The starting design was an antibody Fv that sat across the helices of an HTH lysR-type domain-containing protein from Phyllobacteriaceae, with its light chain reaching toward a short strand. The structures and binding outcomes I describe were all predictions, with no measured affinities behind them.

The target: MDMIEAMKVAVAVARHNSFSSASRDLRLSAASVSRIVADLEADLGVRLFNRTTRQINLTDAGMEFVQKSTCLLEELDLMRSAVRERHDTPAASSTSPA

The starting design: VH: QVQLVQSGAEVKKPGSSVKVSCKASGYIVTFLDIHWVRQAPGQGLEWMGWITLESGFTQYNEKFKGRVTITADKSTSTAYMELSSLRSEDTAVYYCARLEPFFGYWGQGTTVTVSS VL: DIQMTQSPSSLSASVGDRVTITCKASQNVNKNLAWYQQKPGKAPKSLISSATRLQSGVPSRFSGSGSGTDFTLTISSLQPEDFATYFCQQQRNLPWTFGQGTKVEIK

This is the structural model for those sequences.
Amino acid sequence: MDMIEAMKVAVAVARHNSFSSASRDLRLSAASVSRIVADLEADLGVRLFNRTTRQINLTDAGMEFVQKSTCLLEELDLMRSAVRERHDTPAASSTSPA
Amino acid sequence: QVQLVQSGAEVKKPGSSVKVSCKASGYIVTFLDIHWVRQAPGQGLEWMGWITLESGFTQYNEKFKGRVTITADKSTSTAYMELSSLRSEDTAVYYCARLEPFFGYWGQGTTVTVSS
Amino acid sequence: DIQMTQSPSSLSASVGDRVTITCKASQNVNKNLAWYQQKPGKAPKSLISSATRLQSGVPSRFSGSGSGTDFTLTISSLQPEDFATYFCQQQRNLPWTFGQGTKVEIK
């Protein structure tokens, strides 16, 4: 399972309150979005979304997962930008041994 | 961390259009949404719509349907809001923001004045 | 549209006071409710998400409670920097709507 894809899908579903709206945004089929969420829930051993109503609702675990996933995805994106910025600038790149 | 930086104040005539920009100072995660919210002088806040930067997916407040267009340029991490057929009641501060449930941060606001 | 009604519209308080602001939704919004702080001439600042989740960097004197239609923002010991206007917002149904605001003034 691609955990980064699963996190992105869960975050999009939460934002839209809708599997179908999220699938259009992600450019995935609704079936794929539903399967990715189901696989994620199985991997975690908890339900992230309540599907017993017309609208999708986050469970308490779902709220925590989405909040933490958003933080992680943002940090990943910032890391990628920092690496790209360092190598796109013609000036000497800064190398720091950690 | 990430900052949202908006274009400068605008003075417009009734019937014209305005286009406000919102650039991520730094890099914004491209699957995240940018919301547009306005506030008329001495008034509350009014949600106008959102865009997902990566896909260009949009949702609008029906109140503005036909007058508002929200777009994005993924390569520059910039969102735009264009409001057409301006009226005096469109005089407001226009904010771009990242809203719930993820992170709450707001641009500095863009004052749009519509005067006849 | 879901109407969000805040009470009171304004209040006067002293430093150290416990302040309670309520927000009522015209329909069930579950826990899809946020609180914002706005100072004059400034953009709003996010305080609380999902009715009860304190945003990073927000002091622990702020707390949110409620679910469904009735929500409360509490400031346990008011500080000088807390004099501002506070807004609630529902994010359950489009269009997302804000309360009319509650102005907290120095007594």

H: and L: mark the binder's heavy and light chains, each numbered sequentially, and residues without a prefix belong to the target.

At the outset, H:W50 and H:F57 flanked H16, H:T52 and H:S55 hydrogen-bonded to D25, and H:R98 formed a salt bridge with E74. H:F31 rested against K8 and L73. On the light chain, L:R53 hydrogen-bonded to Q67, and L:R92 to Q55 and N57. This design was the first reference, and a variant's changes were carried forward only if it outranked the reference it came from.

The first variant changed Y to I at position H:27, V to I at H:29 and R to T at L:53. Predicted binding was far weaker. The original residues had met S81, D77, M63 and Q67, but the variant could not be placed reliably on the target, so neither its new contacts nor the responsible change could be identified.

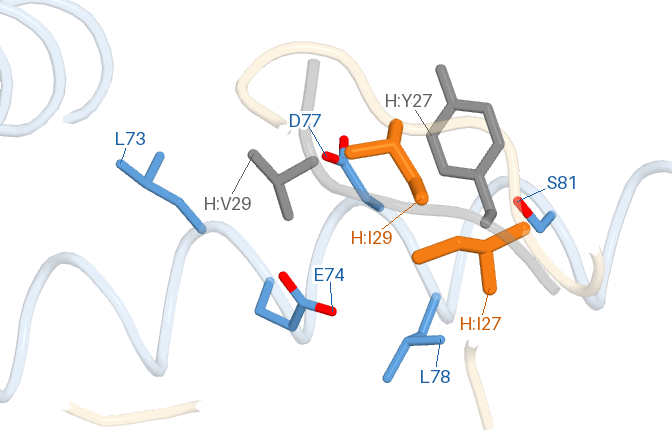
Y to I at H:27 and V to I at H:29 near D77, L78 and S81, with old side chains gray, new ones orange and target residues blue. In every panel, a dashed line is a polar contact in that particular model; the description keeps to bonds found in a majority of the models.

Next came I to M at position H:28, T to S at H:52 and E to P at H:54. This variant ranked far worse, again without a trustworthy structure. H:I28 had only grazed D77 and H:E54 had no steady partner, whereas H:T52 had both packed against and hydrogen-bonded to D25. Losing threonine's methyl group or constraining the backbone with proline may have disturbed that loop.

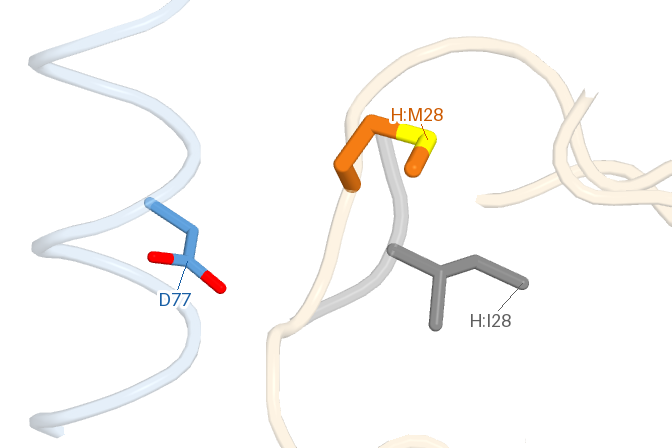
I to M at H:28, beside D77.

Changing N to W at position L:30 was predicted to boost binding. Asparagine had scarcely reached N57, while tryptophan lay against both Q55 and N57. Its broad ring probably covered surface along the strand that the smaller residue left open, outweighing a lost hydrogen bond from L:R92 to N57. This variant became the reference.

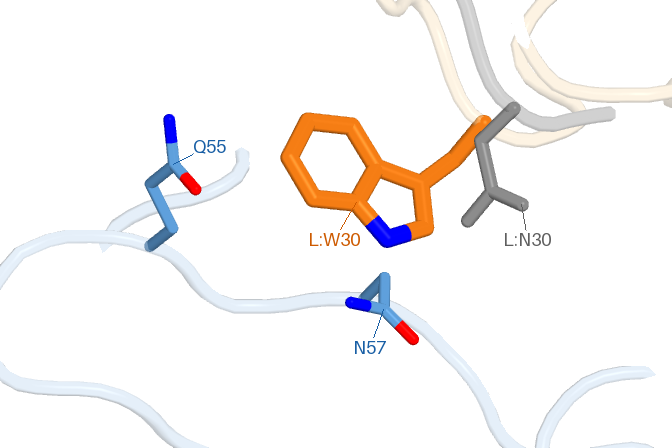
N to W at L:30, beside Q55 and N57.

With F to Y at position H:57, computed binding stayed about level. Either ring rested on H16, R24 and D25, and the added hydroxyl found no new partner.

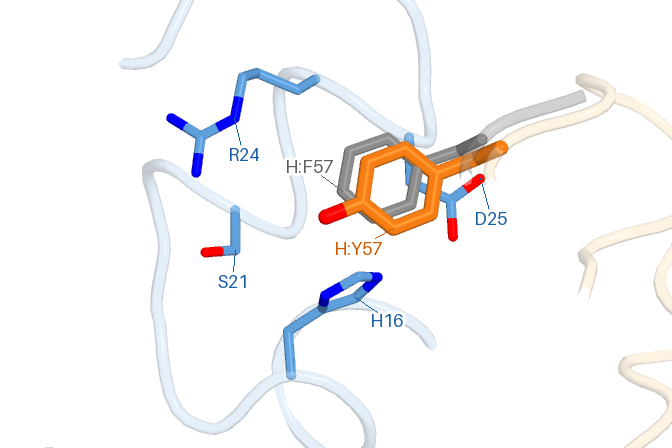
F to Y at H:57, among H16, S21, R24 and D25.

Then came S to W at position L:50, and computed binding went up. Serine had made no lasting contact, but tryptophan reached L58 and M63, while L:K31 gave up its own contact with M63. Covering those hydrophobic side chains with a large ring was the likely benefit. The reference now carried both new tryptophans.

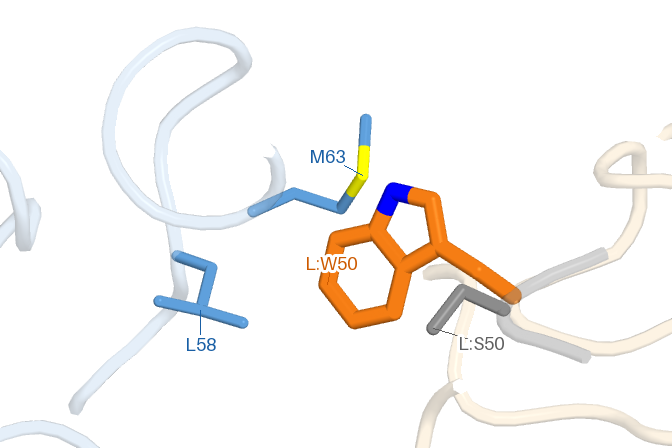
S to W at L:50, beside L58 and M63.

Another variant combined V to Y at position H:29, F to I at H:31 and F to Y at H:102. It ranked about the same. H:Y29 engaged D77 more fully, with packing and a backbone hydrogen bond. However, H:I31 traded L73 and D77 for V11, and H:Y102 lost touch with L58, so gains and losses may have cancelled.

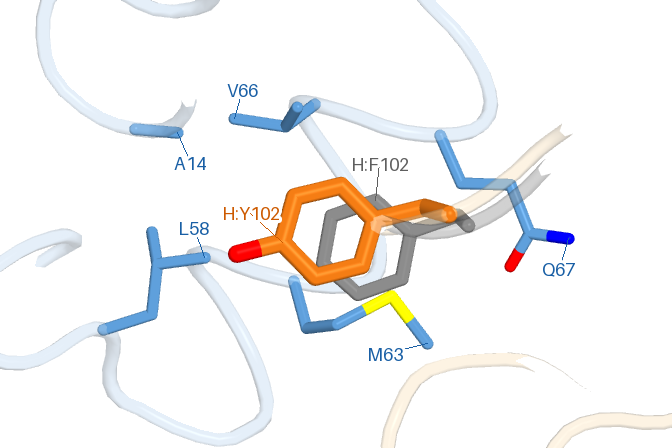
F to Y at H:102, near L58, M63, V66 and Q67.

Changing D to G at position H:33 left predicted binding essentially unchanged. A salt bridge to R15 disappeared, as did hydrogen bonds from H:T30 to D77 and H:Y105 to E74. The contacts did not explain why those losses cost so little.

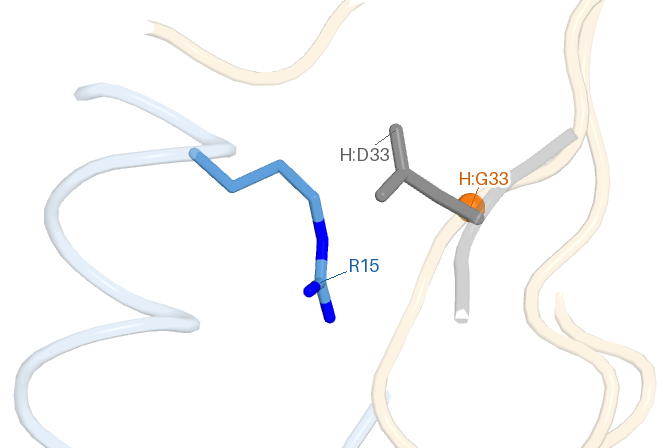
D to G at H:33, beside R15.

Together, G to R at position H:26, F to L at H:31 and E to F at H:100 were predicted to stabilize the complex. H:R26 reached L78, where glycine had offered nothing. H:L31 kept K8 and exchanged L73 and D77 for V11 and a backbone hydrogen bond to R15. H:F100 replaced a salt bridge to R15 with packing against A14, R15 and M63. Nearby, H:I28, H:V29 and H:T30 gained contacts, while H:F102 withdrew from L58, M63 and V66. Better nonpolar packing plausibly contributed, although no single change could take the credit. All three entered the reference.

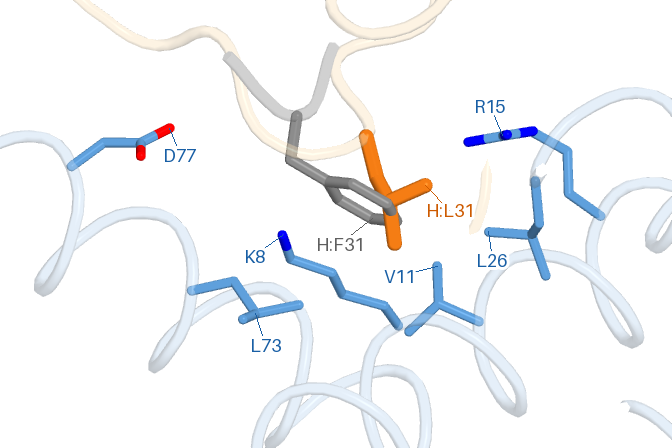
F to L at H:31, among K8, V11, R15, L73 and D77.

On that background, F to Y at position H:102 made little difference to computed binding. Phenylalanine had brushed Q67 and C71, and tyrosine settled against T70, suggesting that this position had become peripheral.

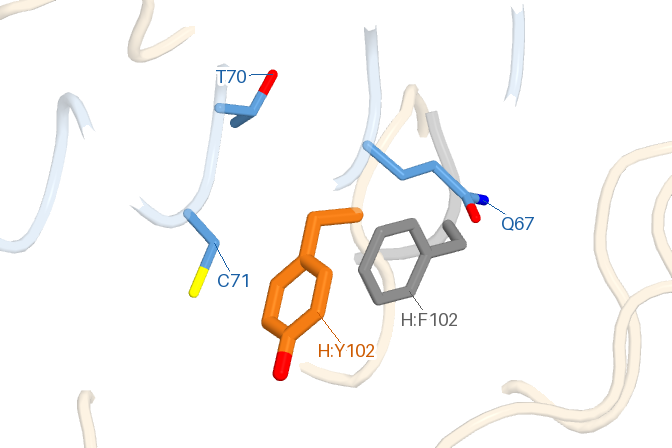
F to Y at H:102, near Q67, T70 and C71.

The variant with R to M at position H:26 ranked alongside the reference. Both side chains leaned on L78, so that contact apparently did not require a charge.

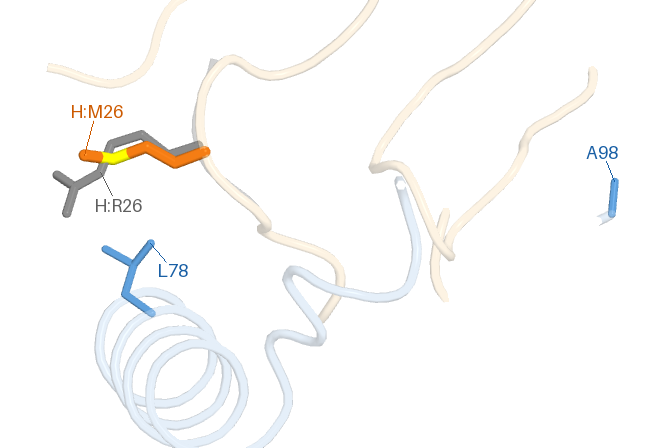
R to M at H:26, with L78 and A98.

After K to Q at position L:31, predicted binding held steady. Lysine's salt bridge to D60 gave way to glutamine packing on M63. Meanwhile L:W50 lost its hydrogen bond to D60 but reached V66, and H:F100 left M63, in what looked like an even exchange.

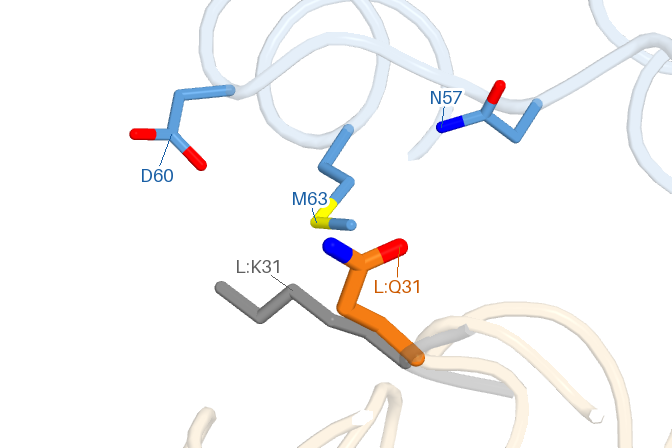
K to Q at L:31, near N57, D60 and M63.

The next variant changed L to F at position H:31, W to S at L:50 and R to N at L:92. Computed binding went down. H:F31 returned to L73 at the expense of V11 and R15. L:S50 lost L58 and D60 and hardly reached M63. L:N92 kept a backbone hydrogen bond to N17, but not arginine's other bonds to N17, I56 and N57. Since L:W50 had helped on its own, removing it probably explained some of the decline.

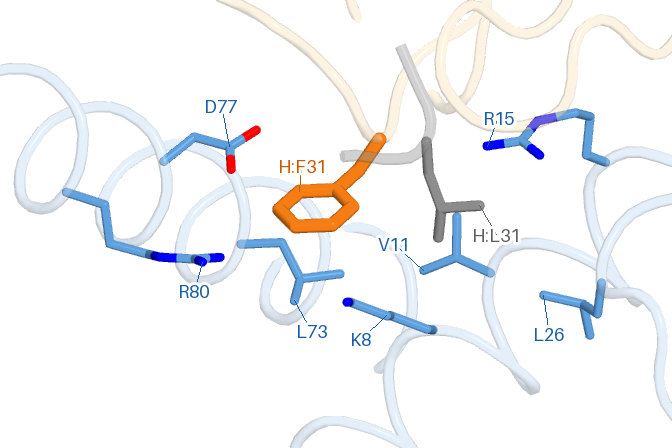
L to F at H:31, among K8, V11, R15 and L73.

Combining T to V at position H:30, F to Y at H:100 and F to S at H:103 hardly moved the ranking. H:V30 kept the backbone hydrogen bond to D77 but lost the side-chain one, along with K8 and L73. H:Y100 added a hydrogen bond to the backbone of A14, perhaps compensating. Neither residue at H:103 made steady contact.

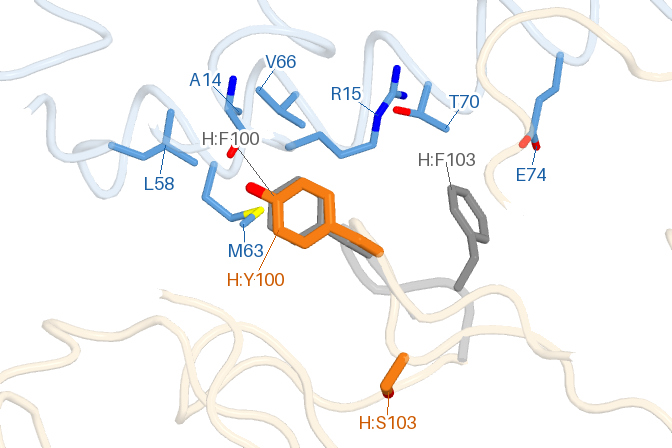
F to Y at H:100 and F to S at H:103, with A14, R15, M63, T70 and E74.

With D to F at position H:33, predicted binding was much as before. The ring kept R15 and added V11, while L:W50 lost its hydrogen bond to D60. Having accepted both glycine and phenylalanine, this position seemed to care little about size or charge.

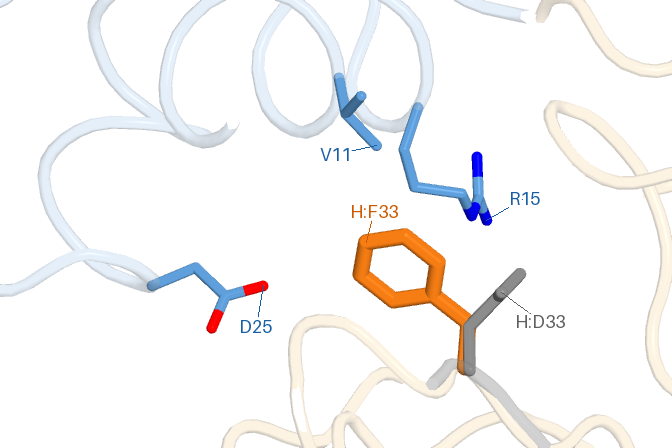
D to F at H:33, near V11, R15 and D25.

Taken alone, F to Y at position H:100 ranked about even with the reference. Tyrosine stayed on A14 and R15 but left M63, and H:P101 lost T70. The hydrogen bond to A14 did not recur, so the hydroxyl appeared to offer nothing dependable.

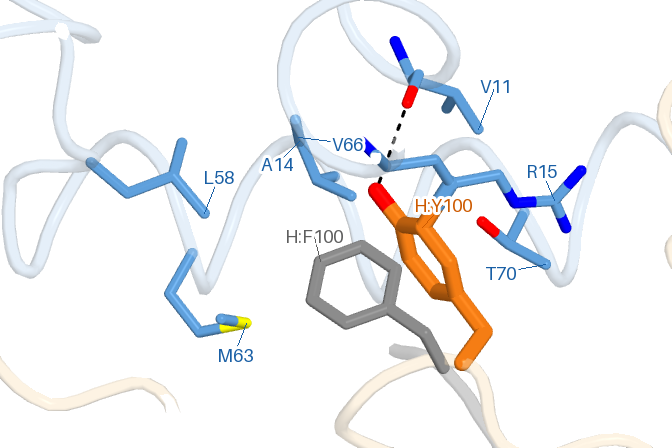
F to Y at H:100, near A14, R15, M63 and T70.

Then came Y to R at position H:27, I to V at H:28 and T to F at H:30, and computed binding barely shifted. H:F30 spread over K8, L73, L76 and D77, though without threonine's side-chain hydrogen bond. H:V28 lost E74, and H:R27 left S81 and brought its positive charge close to R84. That repulsion may have offset the extra packing.

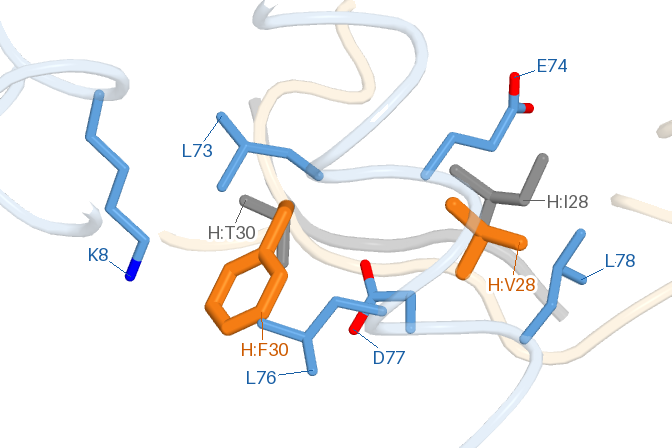
T to F at H:30 and I to V at H:28, with K8, L73, E74, L76, D77 and L78.

Changing R to K at position H:26 was predicted to leave binding about where it was. Lysine lay on L78 as arginine and methionine had, suggesting that a long, flexible side chain sufficed.

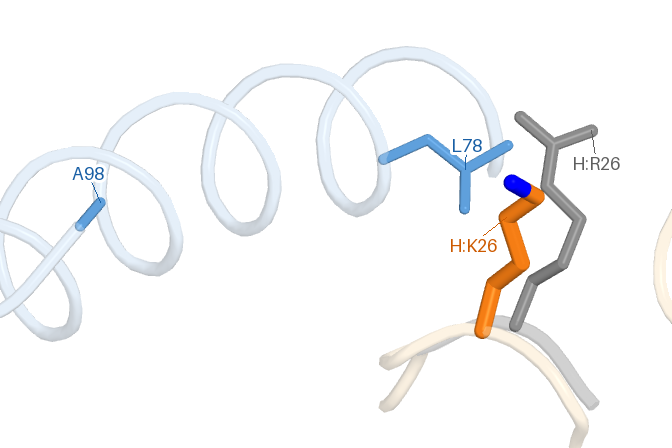
R to K at H:26, with L78 and A98.

A variant with T to K at position H:52, P to L at H:101 and R to P at L:92 was predicted to destabilize the complex severely. H:K52 made a salt bridge to D25, but lost threonine's hydrogen bonds and put a positive charge beside R15. H:L101 moved to M63 from V66, Q67 and T70. L:P92, lacking any hydrogen-bond donor, merely touched N17. The first heavy-chain loop also lost contacts with K8, L78 and S81. Any of the three changes could have contributed, and none was kept.

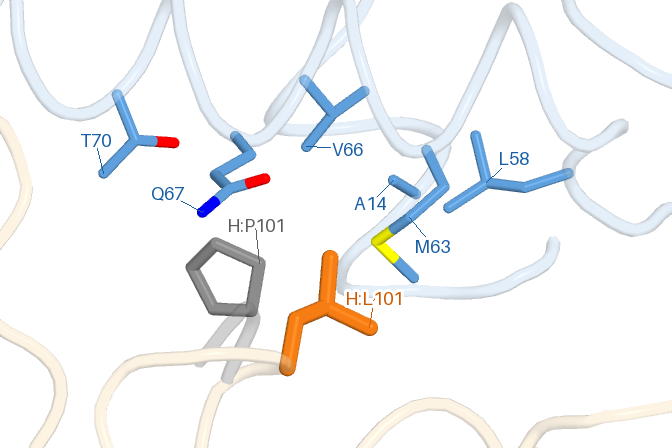
P to L at H:101, near M63, V66, Q67 and T70.

The best design therefore carried N to W at position L:30, S to W at L:50, G to R at H:26, F to L at H:31 and E to F at H:100. It ranked far better than the start, and its interface was predicted with confidence.

The final design: VH: QVQLVQSGAEVKKPGSSVKVSCKASRYIVTLLDIHWVRQAPGQGLEWMGWITLESGFTQYNEKFKGRVTITADKSTSTAYMELSSLRSEDTAVYYCARLFPFFGYWGQGTTVTVSS VL: DIQMTQSPSSLSASVGDRVTITCKASQNVWKNLAWYQQKPGKAPKSLISWATRLQSGVPSRFSGSGSGTDFTLTISSLQPEDFATYFCQQQRNLPWTFGQGTKVEIK

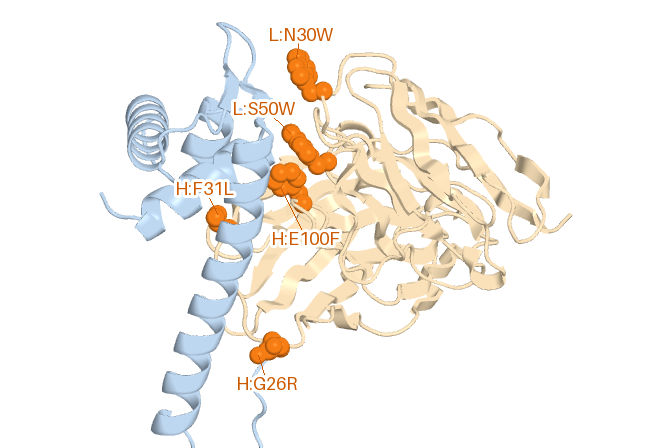
The final complex, with the target pale blue, the binder pale orange and side chains that differ from the start as orange spheres.

So what did this target want from a binder? The predictions most clearly favored large aromatic side chains on the light chain: tryptophan at L:30 against Q55 and N57, and at L:50 over L58 and M63. As a group, they also favored a long side chain at H:26 reaching L78, leucine at H:31 against K8 and V11, and phenylalanine or tyrosine at H:100 over A14 and R15.

Around that packing, the favored designs kept aromatic rings at H:50 and H:57 beside H16, small hydroxyl-bearing residues at H:52 and H:55 for D25, arginine at H:98 for E74, proline at H:101, and arginine at L:92 for N17 and the strand. Several of these were never varied, and H:52, H:101 and L:92 changed only alongside other positions, so their individual importance remained an inference. H:33, H:102 and L:31 tolerated the substitutions tried. The predictions argued against shrinking the new tryptophans, and against combinations that disturbed the loop at D25, crowded R15 with positive charge, stripped the hydrogen bonds from L:92, or replaced H:Y27, H:V29 and L:R53 together.